# Reshaping a minibinder against a DUF892 family protein

The target, a DUF892 family protein from Bacillaceae: MKTENPVLLIELDDEIRNQQLNEVEKWFEHVLTAQMAFEVVIQKIIPKIQEPHIKEAIEKIEGATKEHQKIAKQLFQLINRNPDIVMDRILGTTVSKLEEGLLTFQDLMAGAVGSWQGMHQLLLLNQQAMGAFAVAEQLGLSLGIKEIVKATFKVVHEKTMHQLLIQEYMLEMAPISILYKQNV

The starting binder, 64 residues long: SKYADQFRRAVEKMFADGDPPTEDEITILFEIAIIIFRASGDFTDDDYEEVEAVKEEALERARQ

The predicted pose of the binder on its target:
Amino acid sequence: MKTENPVLLIELDDEIRNQQLNEVEKWFEHVLTAQMAFEVVIQKIIPKIQEPHIKEAIEKIEGATKEHQKIAKQLFQLINRNPDIVMDRILGTTVSKLEEGLLTFQDLMAGAVGSWQGMHQLLLLNQQAMGAFAVAEQLGLSLGIKEIVKATFKVVHEKTMHQLLIQEYMLEMAPISILYKQNV
Amino acid sequence: SKYADQFRRAVEKMFADGDPPTEDEITILFEIAIIIFRASGDFTDDDYEEVEAVKEEALERARQ
Repeated sequence: MKTENPVLLIELDDEIRNQQLNEVEKWFEHVLTAQMAFEVVIQKIIPKIQEPHIKEAIEKIEGATKEHQKIAKQLFQLINRNPDIVMDRILGTTVSKLEEGLLTFQDLMAGAVGSWQGMHQLLLLNQQAMGAFAVAEQLGLSLGIKEIVKATFKVVHEKTMHQLLIQEYMLEMAPISILYKQNV
Repeated sequence: SKYADQFRRAVEKMFADGDPPTEDEITILFEIAIIIFRASGDFTDDDYEEVEAVKEEALERARQ
């Protein structure tokens, strides 16, 4: 705490803090894009699942994604950042363009991938999103911002449980597809 | 590579629409799609380099 050079000290503290928060914000952008990638793929895979008990389980996992995406967006507010007008425009005002672009890429990918291979892809994407939220949790701990830790902890726990379920169903489906050339 | 070809076709479809994408839209869509393709299991570093080249071409078109 300095009273002799308050303006200079404030500028240095603000620059250092702003640079640190810029790096945290970049990670929070990654959290959001990893979550969106998971959402794109799970929504495409669900209609292709034939086995009702697997489909119902994956639909339940998909049902949690709205909360997880909401939390990913809330992380920015918890560091007193509001994504600039460009990021808000991409996520909010260009939803139809984003969906059209993602559906274009998703259709190309889904045409080449069977349902069990889609489950394997979903497993990898869930793990990546889980890891992104877990790092965000660690950033919250390091910054001393308990609200970040509280917000991310539930998501990491839920994605951990989802990881076990997705893996179990992928392993149930894979031999049927590989050995018998049948979709499940 | 099949990935770069798929991205080229998707880009051509986006620009053929009457509402072409902005630079920011291209950037975020490629980020998400690359995440998805990396999770496919057969997306190589060479595929990534080719896809990044397609992205830069799309960004150049959007700047016009």

The site is mostly helical. The binder's second helix lies across target Thr33, Ala37, Ile90 and Leu98 and reaches Gln121, Leu124 and Leu125. Its first helix meets a target loop carrying Phe105 and Leu108, while its acidic residues approach target Lys97. All structures and effects described here come from computational prediction, so real binding may differ.

## The edge around target Lys97

Step 1 makes p.Glu25Asn and p.Ala33Glu. Binder Glu25 touches target Thr94 and forms a salt bridge with Lys97, while Ala33 rests on target Phe105. The pair is predicted to destabilize the complex severely, and no reliable pose emerges. Pressing a carboxylate against an aromatic ring is a plausible cause, though either edit could contribute.

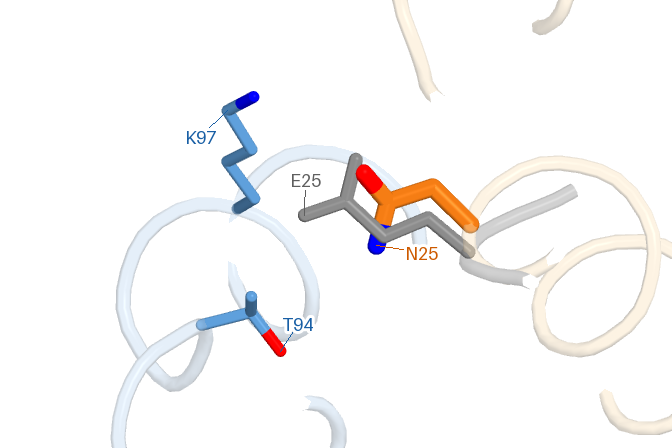
The p.Glu25Asn edit, overlaid on the earlier pose near Thr94 and Lys97, with the old side chain gray, the new one orange and target residues blue. Throughout, dashed lines are the polar contacts of just the one model drawn; some don't hold up in repeat predictions, and the text doesn't count them.

Step 2 combines p.Glu25Ile and p.Ala33Asp with p.Ile36Arg, replacing an isoleucine that sits against target Ala37, Val40 and Val41. A large destabilization is predicted, with the binder's placement uncertain. Two charges now occupy formerly nonpolar contact positions, where shedding water is probably costly.

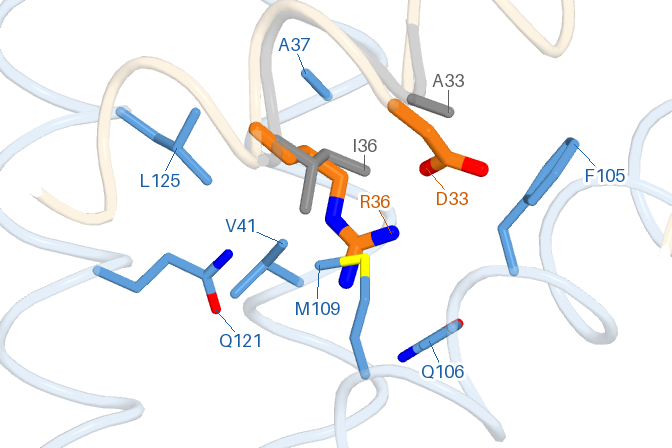
The p.Ile36Arg and p.Ala33Asp edits, overlaid on the earlier pose near target Ala37, Val41 and Phe105.

Step 3 brings p.Lys13Gln, p.Asp19Phe and p.Glu25Asp. Binder Lys13 only grazes target Thr104, whereas Asp19, like Glu25, pairs with target Lys97. The modelled complex is far less stable and has no convincing arrangement. Removing one of the lysine's partners and shortening the other may undo this edge.

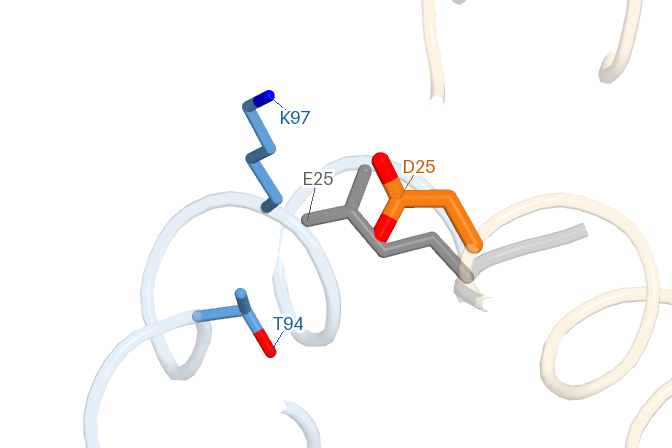
The p.Glu25Asp edit, overlaid on the earlier pose beside target Thr94 and Lys97.

In step 4, p.Glu25Trp replaces the same salt-bridging glutamate, and p.Ala39Phe replaces an alanine lying against target Leu124 and Leu125. These edits are expected to destabilize the complex greatly. The binder cannot be placed with confidence, perhaps because one or both rings need more room than the surface offers.

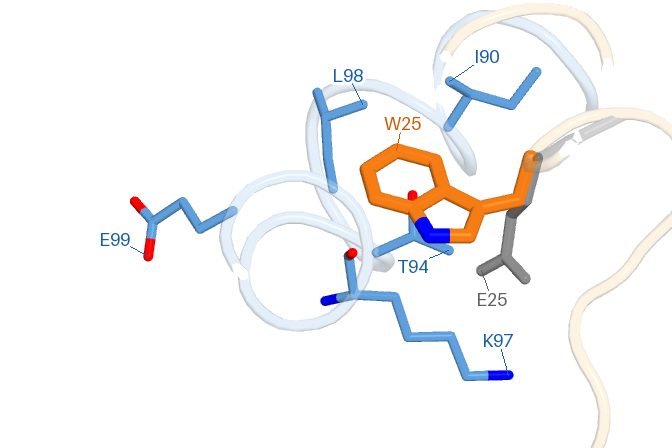
The p.Glu25Trp edit, overlaid on the earlier pose near target Ile90, Thr94, Lys97 and Leu98.

Step 5 pairs p.Glu25Asp with p.Asp24Thr, at a residue that just brushes target Ile90. Predicted stability falls sharply, again without a dependable pose. Aspartate keeps the charge at position 25, so reach may matter more than charge, although the edit at 24 could also be responsible.

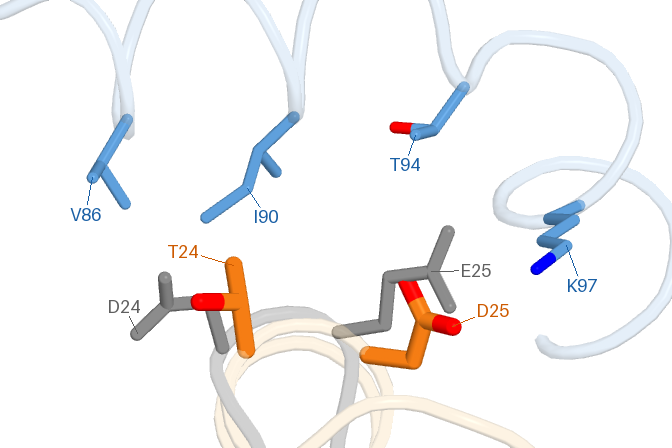
The p.Glu25Asp and p.Asp24Thr edits, overlaid on the earlier pose near target Ile90, Thr94 and Lys97.

Step 6, still working from the starting design, makes p.Gln6Trp and p.Glu25Gln. Binder Gln6 touches target Leu108, and Glu25 has its Thr94 and Lys97 contacts. Together they are predicted to stabilize the complex, and this design becomes the running best.

Trp6 spreads over target Phe105, Leu108, Met109 and Ala112. Gln25 leaves the salt bridge, lies against target Leu91 and Gly92, and hydrogen-bonds to the Leu91 backbone. Glutamine keeps glutamate's length but can donate a hydrogen bond, which may suit this spot. The two contributions cannot be separated here.

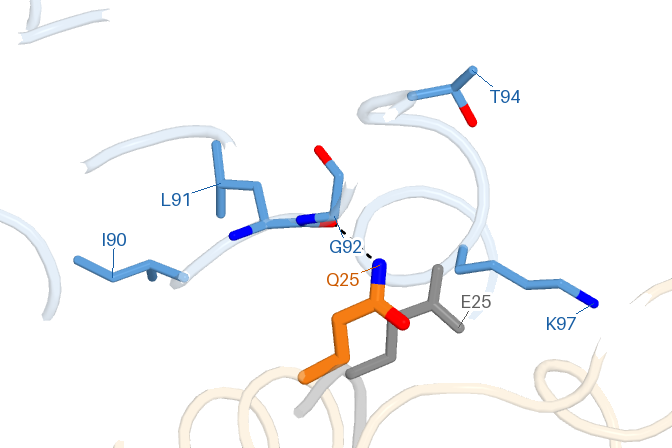
The p.Glu25Gln edit among target Ile90, Leu91, Gly92, Thr94 and Lys97.

## The face around target Thr33 and the Phe105 loop

Step 7 introduces p.Glu31Lys and p.Ile35Leu. Binder Glu31 makes only glancing contact with target Thr33, and Ile35 sits on Thr33 and Ala37. The prediction is a more stable complex, so both edits join the running best. Leu35 covers target Ala34 and Ala37, while Lys31 has no persistent partner. Leucine may fit these small residues better and favors helices, though the charge reversal could help indirectly.

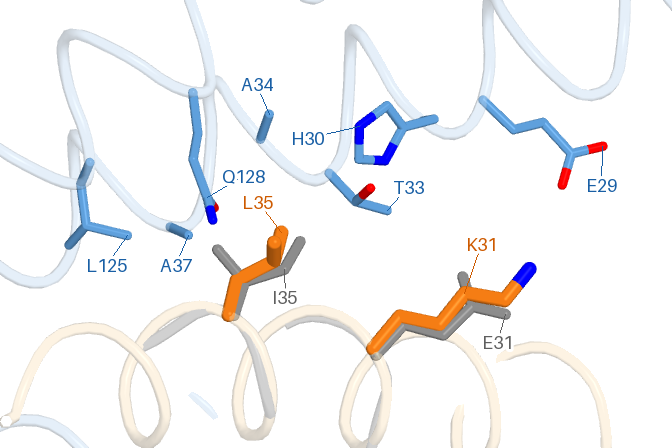
The p.Ile35Leu and p.Glu31Lys edits near target Glu29, Thr33, Ala34 and Ala37.

Step 8 makes p.Trp6Ser, p.Arg9His and p.Ile28Asn. Binder Trp6 covers the Phe105 loop, Arg9 leans on target Leu108, and Ile28 meets target Thr33, Ile90 and Leu98. The trio is predicted to destabilize the complex heavily, leaving no trustworthy pose. All three side chains become shorter or more polar, so lost packing is a likely explanation.

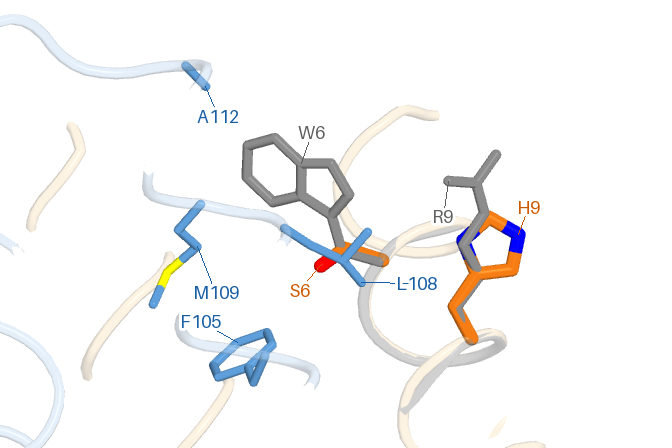
The p.Trp6Ser and p.Arg9His edits, overlaid on the earlier pose near target Phe105, Leu108 and Met109.

In step 9, p.Ile28Glu alters that same isoleucine, and p.Ile32Leu alters one nestled among target Thr33, Met36, Ala37 and Leu102. Computed stability drops steeply. The binder shifts, and Glu28 forms a salt bridge with target Arg89 but lies near the like-charged Glu29. Leu32 retains only Thr33 and Ala37. The new ion pair apparently cannot repay the lost nonpolar contact.

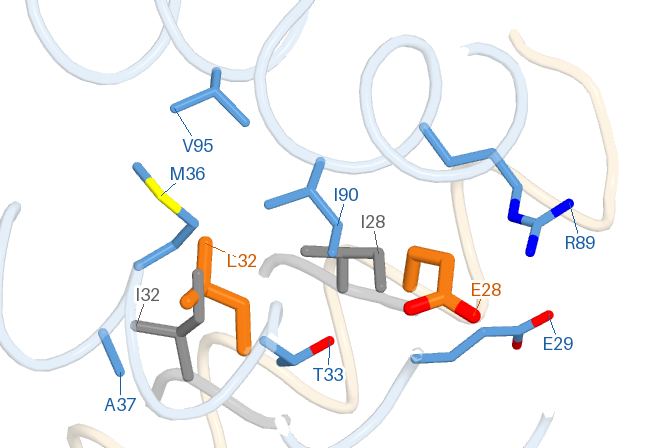
The p.Ile32Leu and p.Ile28Glu edits near target Glu29, Thr33, Met36, Ala37 and Arg89.

Step 10 tries p.Leu35Arg and p.Ile36Leu. Binder Leu35 lies on target Ala34 and Ala37, and Ile36 now contacts target Ala37, Val40, Val41, Phe105 and Met109. A much less stable complex is predicted, with no settled binding mode. Arginine is probably ill suited to an alanine patch, and leucine's different branching may also matter.

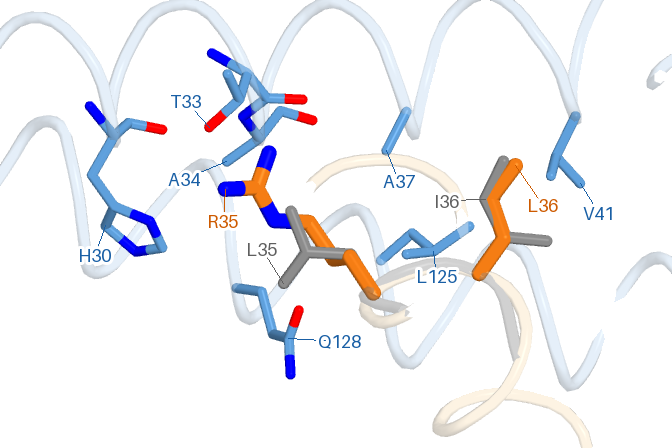
The p.Ile36Leu and p.Leu35Arg edits, overlaid on the earlier pose near target Ala34, Ala37 and Val41.

## The surface around target Ile90

Step 11 consists of p.Pro21Glu and p.Gln25His. Binder Pro21 touches target Lys97, and Gln25 hydrogen-bonds to the target Leu91 backbone. The edits are predicted to destabilize the complex markedly. In a shifted pose, Glu21 pairs with target Arg89, His25 meets target Ile90 and Thr93, and binder Trp6 slides off target Leu108. Losing either proline's rigidity or glutamine's hydrogen bond could let the binder drift.

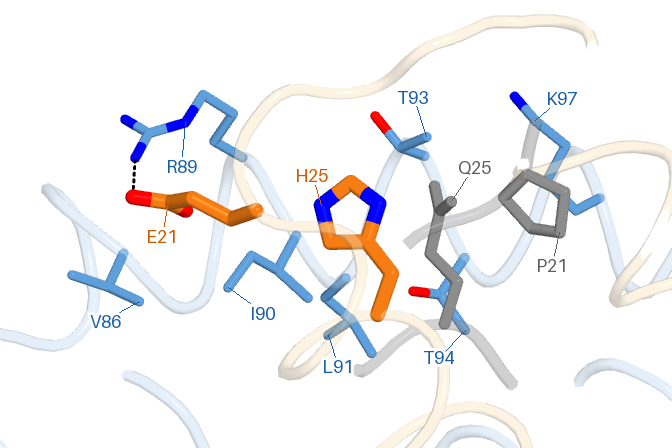
The p.Gln25His and p.Pro21Glu edits near target Arg89, Ile90, Leu91, Thr93 and Lys97.

Step 12 combines p.Ile28Met, p.Val54Ile and p.Lys55Phe. Binder Ile28 contacts target Thr33, Ile90 and Leu98, while the other two, in the third helix, have no lasting target contact. This set is expected to stabilize the complex and is carried into the running best. Met28 keeps the old partners and adds target Leu32, plausibly through its longer, flexible nonpolar chain. Ile54 and Phe55 stay off the interface, so contacts do not explain any share they have.

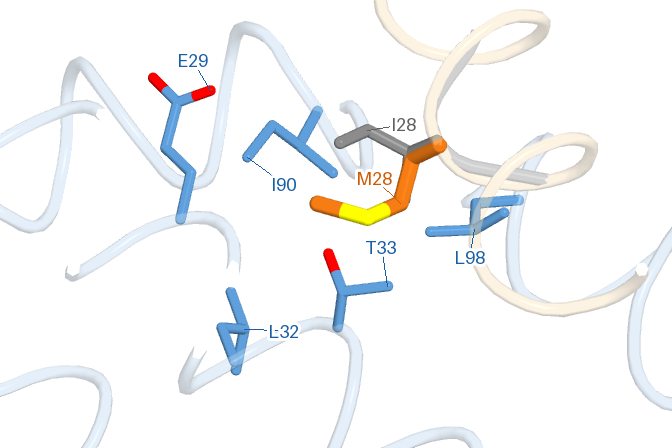
The p.Ile28Met edit among target Glu29, Leu32, Thr33, Ile90 and Leu98.

Step 13 makes p.Met14His, p.Asp24Trp and p.Lys31Ser. Binder Met14 lies against target Lys97 and Gly101, Asp24 against target Arg89, and Lys31 only skims target Thr33. The modelled complex is greatly destabilized and its geometry is unresolved. Trading an acid for a bulky ring beside the arginine may be costly, as may losing methionine's packing.

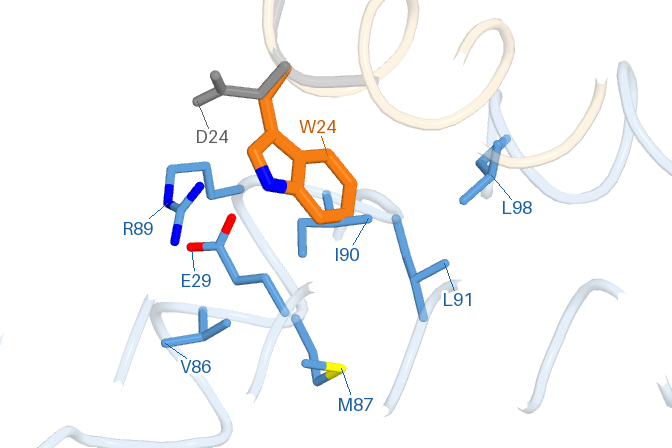
The p.Asp24Trp edit, overlaid on the earlier pose near target Val86, Arg89 and Ile90.

## Target Phe105 and Leu125

In step 14, p.Phe37Leu changes a residue resting on target Phe105, and p.Ala39Pro changes one against target Gln121, Leu124 and Leu125. The predicted loss of stability is large. Leu37 still reaches Phe105, but Pro39 loses Leu125, and the binder's first helix gives up contacts with target Met109 and Ala112. Proline lacks the backbone NH that a helix needs, so distortion is a reasonable suspect.

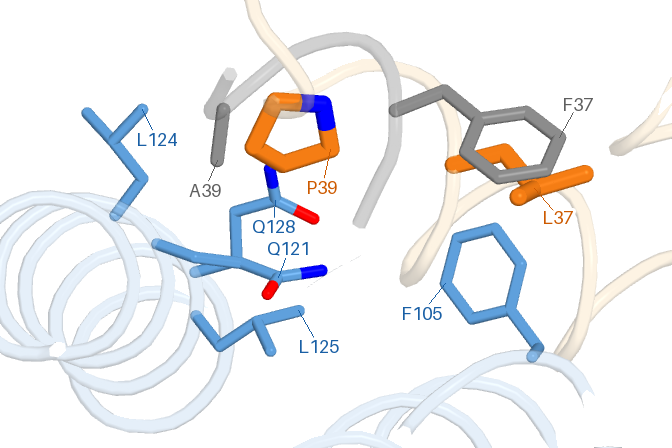
The p.Ala39Pro and p.Phe37Leu edits near target Phe105, Gln121, Leu124 and Leu125.

Step 15 makes p.Trp6Gln alone, restoring the starting residue where tryptophan covers target Phe105, Leu108, Met109 and Ala112. This edit is predicted to stabilize the complex and is kept.

Gln6 touches target Phe105 and hydrogen-bonds to Thr104 and to the backbones of Thr104 and Gln106. Binder Lys2 and Tyr3 now engage target Leu108. An amide probably satisfies the loop's exposed backbone better than a large ring does. In hindsight, the gain in step 6 may have come from Gln25.

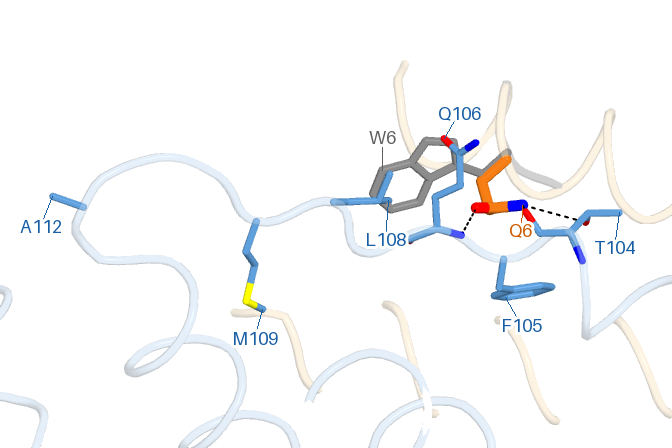
The p.Trp6Gln edit beside target Thr104, Phe105, Gln106 and Leu108.

## What the target wants

The best design overall comes from step 15: SKYADQFRRAVEKMFADGDPPTEDQITMLFKIAILIFRASGDFTDDDYEEVEAIFEEALERARQ

It carries p.Glu25Gln, p.Ile28Met, p.Glu31Lys, p.Ile35Leu, p.Val54Ile and p.Lys55Phe. Its interface is confidently modelled, and its complex is predicted to be far more stable than the starting one.

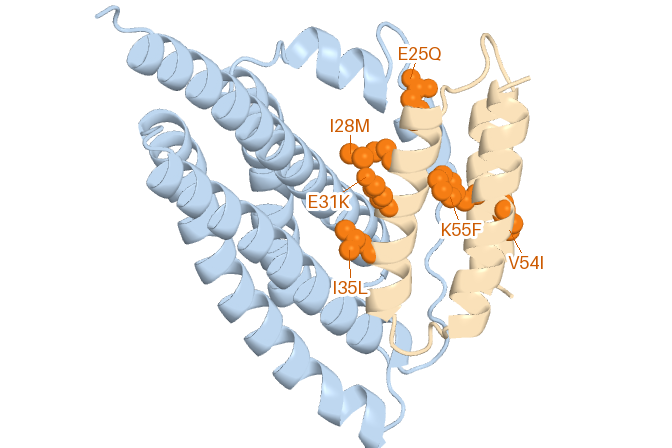
The whole final complex, with the target pale blue, the binder pale orange and side chains that differ from the start as orange spheres.

The predictions favor a nonpolar face on the binder's second helix. Met28, Leu29, Ile32, Leu35 and Ile36 cover the target surface around Thr33, Ala37, Ile90 and Leu98. Ala33 and Phe37 meet target Phe105, and the small Ala39 fits against target Leu124 and Leu125.

Around that face they favor polar side chains of suitable reach: glutamine at binder position 6 for the target loop's backbone, glutamine at 25 beside target Leu91, and aspartate at 24 opposite target Arg89. Binder Met14, Asp17 and Asp19 hold target Lys97 through their backbones.

They disfavor charges at binder positions 28, 33, 35 and 36, rings at 24, 25 and 39, and proline at 39. Those substitutions all came with other edits, so each warning is an inference. Only the preference for glutamine over tryptophan at position 6 rests on an isolated change.